How does a small protein cover a surface that is partly greasy and partly charged? That was the problem posed by this site on a bacterial hydrogenase maturation protease. Nonpolar side chains from its helices and a loop lay beside acidic groups, which are costly to pull out of water without a polar partner.

The target sequence was: MKLSHFPVSLSRHSITNMKRTLIVGFGNLDRTDDGVAFHVVNAFRRRLGLAALDQNSTGLDDLGKSVDSVFISQLVPEMIDLLDGYDRIIFVDAHVDPALDELYCVAVSTEEAGLTFTHHMSPATLLAFYKAIHGRNLEGHLVSILGHNFDFNHNLSKETQSLVEPAVDRILSLNGYKVKTNDPAT

The starting design, a helical minibinder of 63 residues, was: MSENAIFIASLIAYLVFQLVSRSKDKGGDGNSKEIKLIIKLIKKYSKKLKRLLKEEDEEERER

Computed backbone of the complex, before any changes:
Amino acid sequence: MKLSHFPVSLSRHSITNMKRTLIVGFGNLDRTDDGVAFHVVNAFRRRLGLAALDQNSTGLDDLGKSVDSVFISQLVPEMIDLLDGYDRIIFVDAHVDPALDELYCVAVSTEEAGLTFTHHMSPATLLAFYKAIHGRNLEGHLVSILGHNFDFNHNLSKETQSLVEPAVDRILSLNGYKVKTNDPAT
Amino acid sequence: MSENAIFIASLIAYLVFQLVSRSKDKGGDGNSKEIKLIIKLIKKYSKKLKRLLKEEDEEERER
Repeated sequence: MKLSHFPVSLSRHSITNMKRTLIVGFGNLDRTDDGVAFHVVNAFRRRLGLAALDQNSTGLDDLGKSVDSVFISQLVPEMIDLLDGYDRIIFVDAHVDPALDELYCVAVSTEEAGLTFTHHMSPATLLAFYKAIHGRNLEGHLVSILGHNFDFNHNLSKETQSLVEPAVDRILSLNGYKVKTNDPAT
Repeated sequence: MSENAIFIASLIAYLVFQLVSRSKDKGGDGNSKEIKLIIKLIKKYSKKLKRLLKEEDEEERER
């Protein structure tokens, strides 16, 4: 199946390429698979010909593209005004729930946002605060990747590493980039 | 009080909690810039909440 069916001959995606998107990877880079989002962000950046982030870089100094990408240790309320520059937010993290898909993708709903006074803010809570401050619903997606090992290590487990490129494919699809239909044949 | 006012008040409360928590965790002057930013946000969102509550009171009184 082709991604574009329109009669106009465009060399790239023809559907809704006007949305500014921010990809926010978060997690602990020093805890094996809890750092998977760093690897996903860098794989995404590599596919777009962008410089990879090193372990001391967030990407917050490299904004202004139609799709921006950053990696941070955790979601923080300081981000609320940053989000106002975008039409879509794609959150990337690790999860540990074996009942969920290994590559778990869900739209973020602000209607079930909890109010907690912990160190951890959820994507839903962040977007709920955004809505209250800026007065609009911001399209949000969560791409959550099953982690298998959380020891002190920068390298991913083989299992979780195998999910990095599929996660990038899903992120590209969410942004309206083409999805190849013949991948298994090649 | 509107749902938006409740969420903004909750955000302010969360920022105050974060201010206290981050001040104790660092224990020094290494995150002074971070603390100043949180204080700035508390002031900004408090002003927005005050304006929102004033507007809601005026709308209710004029009905």

Every structure and every effect on binding described here came from computation rather than experiment. Each mutant was made from the best binder so far, which I will call the reference, and compared with it.

The first mutant was Leu15→Tyr, in the binder's first helix, where leucine rested against the target's Pro77. Placed in the reference, this edit shifted predicted binding unfavorably. The tyrosine kept Pro77 and hydrogen-bonded to target Glu78, but the binder's Arg22 lost its salt bridge to that glutamate, among other rearrangements. The larger ring may have disturbed its neighbors more than a new hydrogen bond could repay.

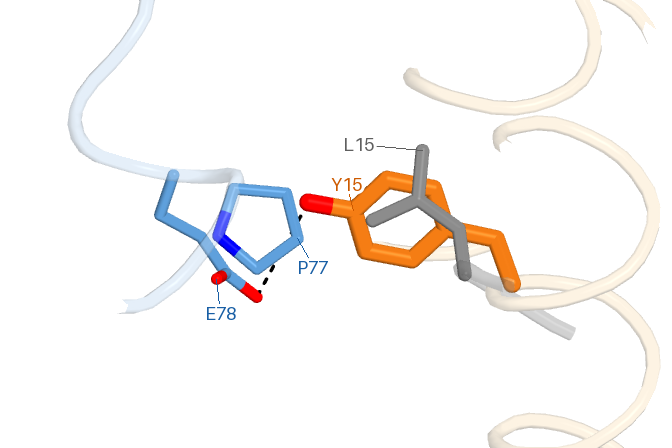
Leu15→Tyr beside target Pro77 and Glu78, with the old side chain gray, the new one orange and target residues blue. These views use one predicted model apiece and draw its polar contacts as dashes; the description keeps to bonds found in a majority of the models.

Next came Ser10→Thr/Leu37→Tyr/Ile38→Lys/Lys44→Leu. Ser10 had touched target Leu115. On the second helix, Leu37 had met target Glu78, Ile38 had grazed it, and Lys44 had formed a salt bridge with target Asp81. The result was predicted to be a looser binder than the reference. It could not be placed reliably on the target, so there were no new contacts to interpret. Losing the salt bridge was one plausible cost, but no single edit could be blamed.

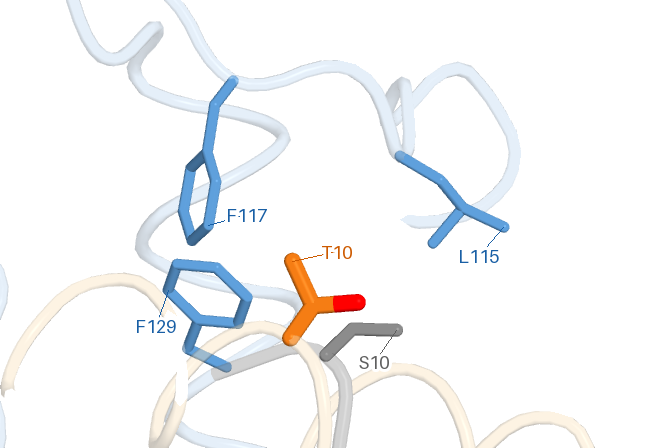
Ser10→Thr with target Leu115, Phe117 and Phe129.

Leu41→Tyr changed a second-helix residue that lay against target Glu78. Predicted affinity turned out far lower, and no dependable bound arrangement emerged. Perhaps the space beside the glutamate suited a leucine but could not easily take a long, rigid ring.

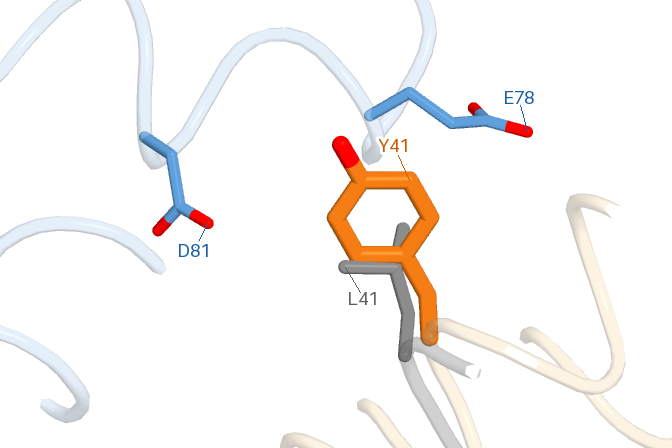
Leu41→Tyr with target Glu78 and Asp81.

Phe17→Asp put a charge at a first-helix position that had no lasting contact with the target. It left modelled binding about where it was. The aspartate only brushed target His119, and binder Asn4 picked up target Ala132. Such indifference to a drastic chemical change suggested a position on the rim of the interface.

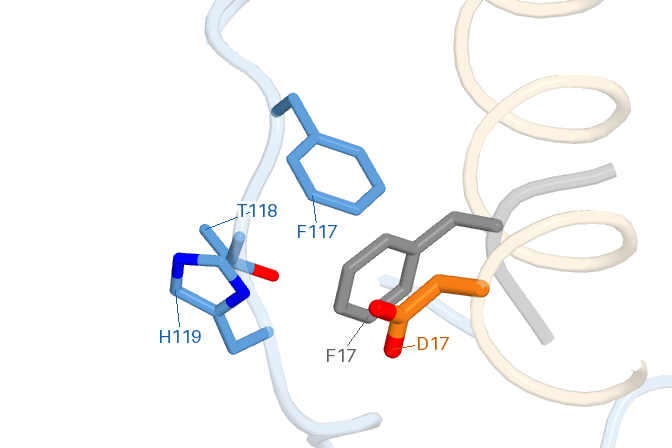
Phe17→Asp near target Phe117, Thr118 and His119.

The same loosely engaged ring was then given a hydroxyl, in Phe17→Tyr. This mutant was expected to bind about as tightly as the reference, which remained the starting design. The tyrosine leaned on target His119 and hydrogen-bonded to it, but an exposed bond of this kind probably just replaced one to water.

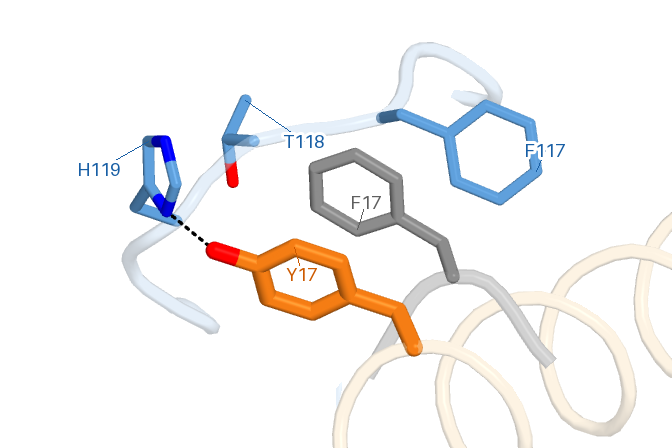
Phe17→Tyr near target Phe117, Thr118 and His119.

Leu11→Ala shortened a first-helix side chain that reached the target's Ile80, Phe129 and Ile133. Computed affinity turned out higher, and this mutant became the reference. Alanine kept only Phe129, and binder Ile8 let go of Ile133. However, binder Ser10 now reached Phe129, and binder Tyr14 gained packing and a hydrogen bond with target Thr118. The leucine had probably propped the helix up, and a smaller residue let it settle toward the target's loop.

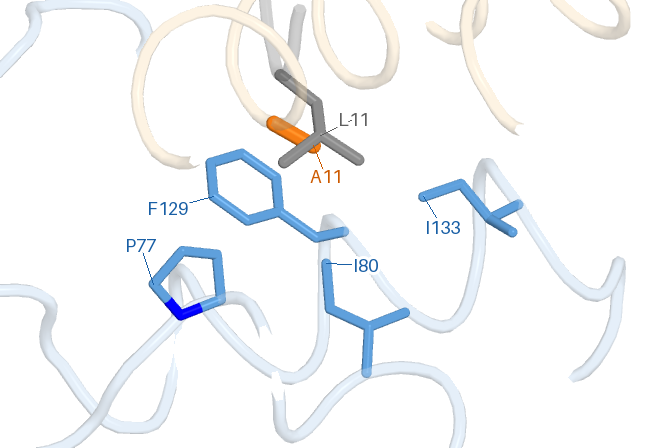
Leu11→Ala among target Pro77, Ile80, Phe129 and Ile133.

Glu3→Arg/Ile6→Ala altered the beginning of the first helix, where Glu3 had no steady partner and Ile6 only skimmed target Leu115. Together the edits shifted predicted binding favorably, and both were carried forward. Arg3 hydrogen-bonded to the backbone of target Thr110, Ala6 sat against Leu115, and binder Phe7 gained target Gly114. A closer approach, the new bond or the reversal of charge might each have helped.

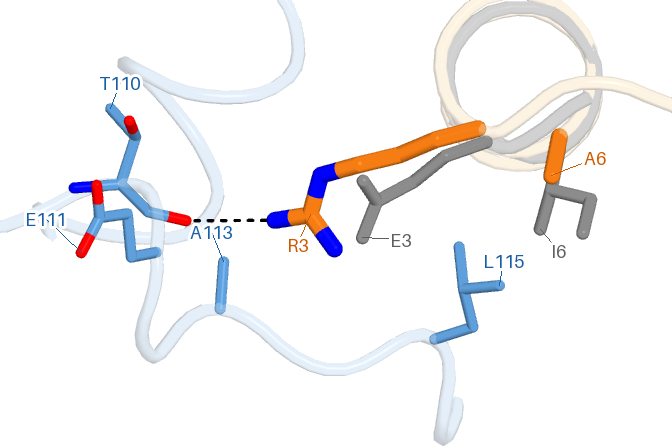
Glu3→Arg/Ile6→Ala with target Thr110, Glu111, Ala113 and Leu115.

Leu15→Met returned to the leucine on target Pro77. The resulting binder was modelled as looser than the reference. Methionine touched the same proline, so the contacts did not explain the loss. Since tyrosine had also fared worse, leucine's compact, branched shape may have been what fitted here.

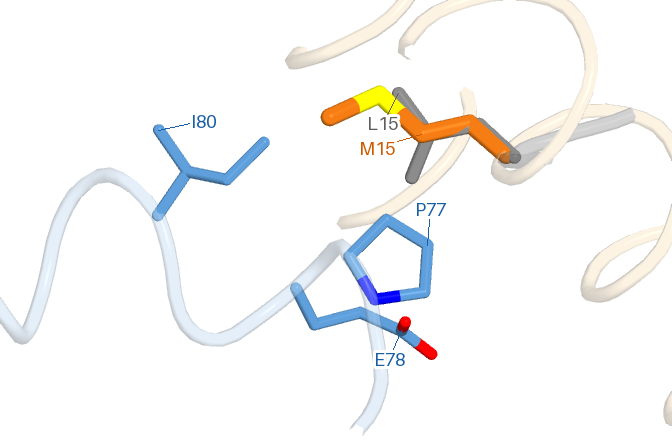
Leu15→Met with target Pro77, Glu78 and Ile80.

The next mutant was Phe7→Leu/Ser10→Leu/Leu37→Tyr/Lys40→Met. Phe7 had covered the target's Ala113, Gly114, Leu115, Ala128 and Phe129. Ser10 had touched Phe129, Leu37 had met target Glu78, and Lys40 had no regular contact. Predicted affinity came out higher, and all four edits entered the reference.

Leu7 gave up Ala113 and Gly114 but added target Ala132, while Leu10 spread across target Leu115, Thr116, Phe117 and Phe129. Tyr37 stayed on Glu78, and Met40 remained unengaged. Elsewhere, binder Arg3 gained a hydrogen bond to the backbone of Ala113. Filling the nonpolar space at position 10 was an appealing explanation, although that edit was never tested alone.

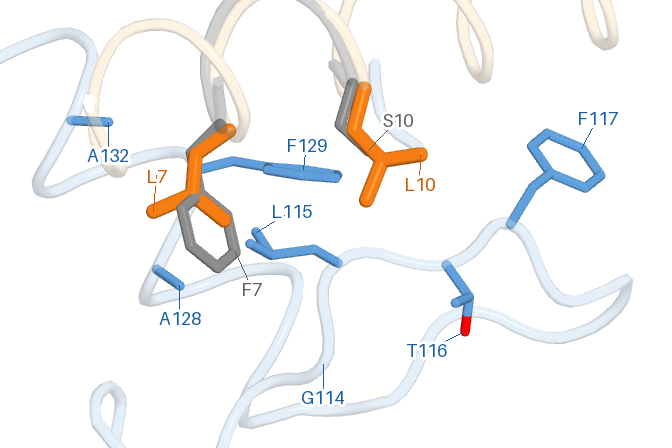
Phe7→Leu/Ser10→Leu with target residues including Leu115, Phe117, Ala128, Phe129 and Ala132.

Ala6→Met lengthened the binder side chain lying on target Leu115. In the reference, it left predicted binding essentially unmoved, and it was not kept. Methionine found only the same leucine, while binder Tyr14 lost its packing against target Thr118. The extra length apparently had little to hold on to.

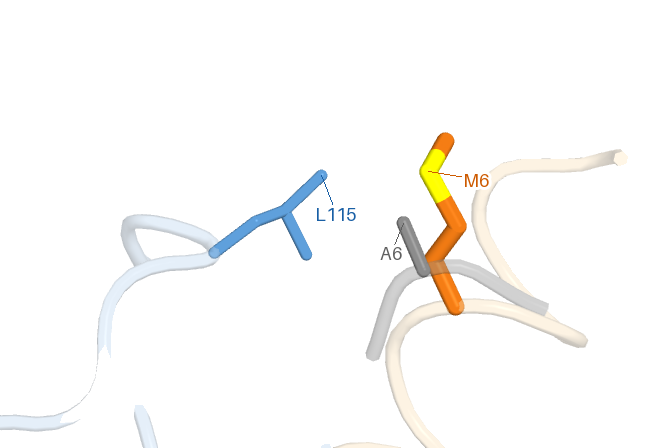
Ala6→Met beside target Leu115.

Asn4→Val/Ala13→Ile/Ile38→Val/Lys48→Ser involved both helices. Asn4 had touched target Ala132, Ala13 had grazed target Phe117, and Ile38 had rested on target Glu78. Lys48 had lain along target Ile133 and hydrogen-bonded to its backbone. This mutant was predicted to be a far looser binder, and no trustworthy placement was found for it. Serine was probably too short to replace the lysine, and the new β-branched residues might have strained the first helix, but these effects could not be separated.

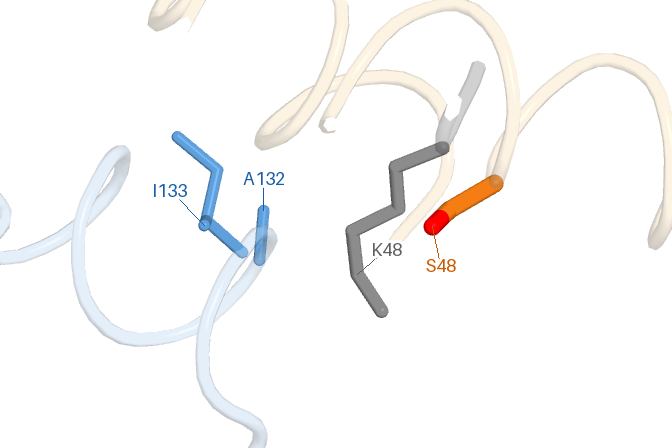
Lys48→Ser near target Ala132 and Ile133, with the mutant laid onto the earlier design's pose.

In Asn4→Leu/Tyr37→Gln/Ile38→Met/Leu41→Tyr, the old asparagine had touched target Ala132, and the other three residues had all flanked target Glu78. Computed affinity turned out far lower. Leu4 kept Ala132, and Tyr41 met Glu78 and hydrogen-bonded to target Asp81. Yet Gln37 left Glu78, Met38 hardly reached it, and binder Gln18 lost both that glutamate and target Pro77. Tyr41 was the natural suspect, having done badly alone in the starting design, though the other edits may have contributed.

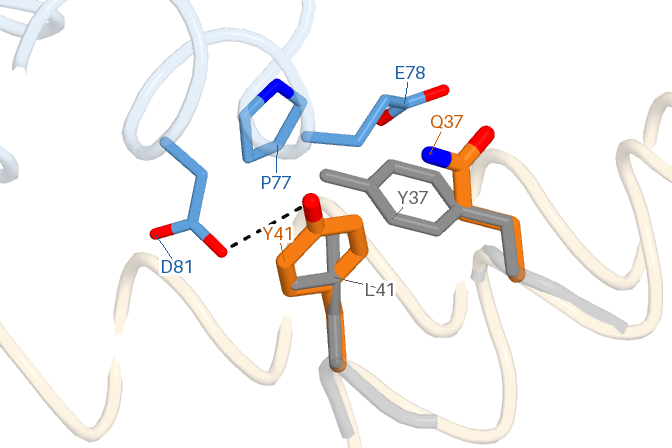
Tyr37→Gln/Leu41→Tyr with target Pro77, Glu78 and Asp81.

Ala6→Met/Phe17→Val changed the alanine on target Leu115 and the phenylalanine, which by now lay against target Phe117 and His119. The pair left modelled binding roughly as it stood, and the reference was retained. Met6 held Leu115, Val17 kept only Phe117, and binder Tyr14 again lost packing with target Thr118. Both positions seemed tolerant.

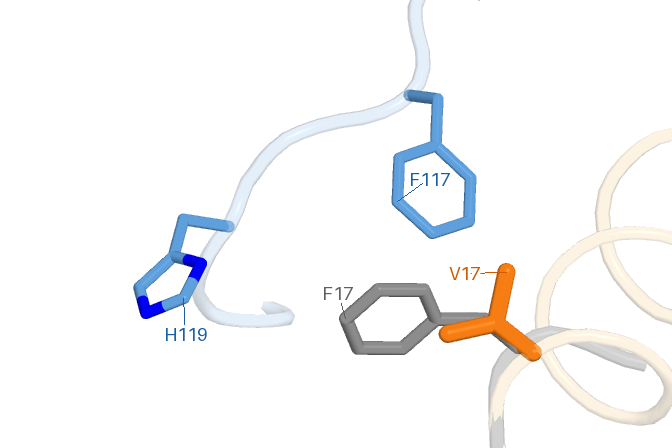
Phe17→Val with target Phe117 and His119.

Then came Ala11→Val/Arg22→Gln, where the alanine had touched target Phe129 and the arginine had paired with target Glu78. The mutant was expected to bind more loosely than the reference. Val11 added target Ile80, but binder Tyr45 lost its packing on Ile80 and target Asp81, and Gln22 found no steady partner. Crowding at position 11, loss of the salt bridge, or both could have been responsible.

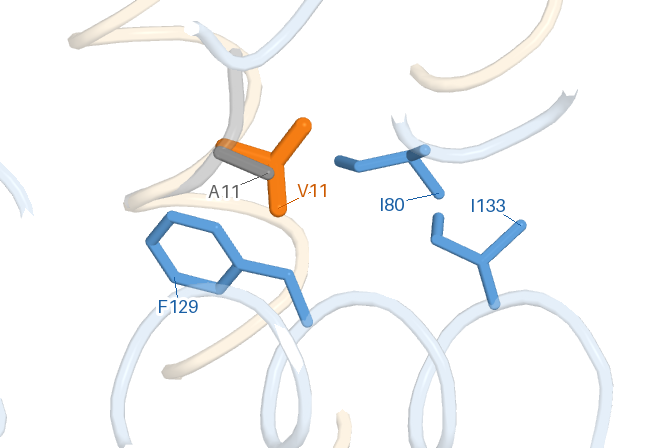
Ala11→Val with target Ile80, Phe129 and Ile133.

Arg63→Gln changed the binder's C-terminal residue, which had no persistent contact with the target. Predicted affinity turned out about the same, and the edit was not adopted. Glutamine found no partner either, presumably because this end lay too far from the site.

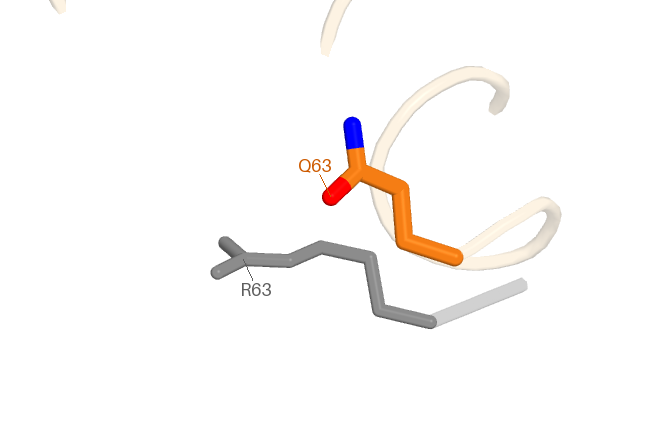
Arg63→Gln, with no target residue close enough to be drawn.

Arg3→His replaced the residue that hydrogen-bonded to the backbone of target Thr110 and Ala113. Placed in the reference, it left predicted binding about where it was, so arginine stayed. Histidine lost those bonds and rested on target Leu115 instead. Either the packing compensated, or the bonds had been worth little.

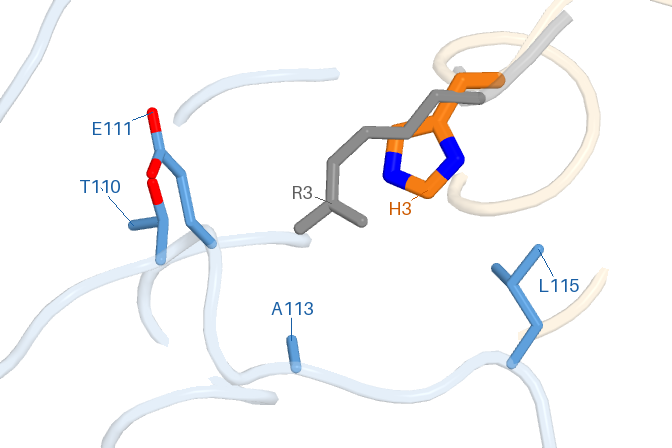
Arg3→His with target Thr110, Glu111, Ala113 and Leu115.

The best design overall therefore carried Glu3→Arg/Ile6→Ala/Phe7→Leu/Ser10→Leu/Leu11→Ala/Leu37→Tyr/Lys40→Met. It was predicted to bind far better than the starting design, and its interface was modelled with confidence.

Its sequence was: MSRNAALIALAIAYLVFQLVSRSKDKGGDGNSKEIKYIIMLIKKYSKKLKRLLKEEDEEERER

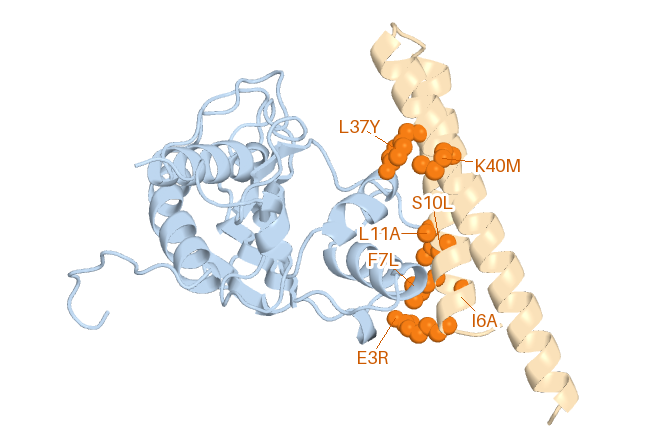
The whole final complex, with the target pale blue, the binder pale orange and side chains that differ from the start as orange spheres.

So what did this target want from a binder? The predictions favored a first helix fitted closely to the nonpolar patch around target Leu115, Phe117 and Phe129. That meant a small alanine at binder position 11, with Tyr14 reaching target Thr118. It also meant leucines at 7 and 10, although those were supported only as part of a group. Against target Pro77, leucine at 15 was preferred to tyrosine or methionine.

On the acidic side, the favored design surrounded target Glu78 with polar partners, Gln18 and Arg22, and with packing from Tyr37, Ile38 and Leu41. Its Lys44 and Tyr45 engaged target Asp81, and its Lys48 reached the backbone of target Ile133. Mutants lacking any of those three basic residues fared worse, though always in the company of other edits. Binder positions 3, 6, 17 and 63 allowed some freedom.

The predictions argued against tyrosine at 41, against bulk at 11, and against gaining a new hydrogen bond at the expense of the contacts already surrounding the target's Glu78.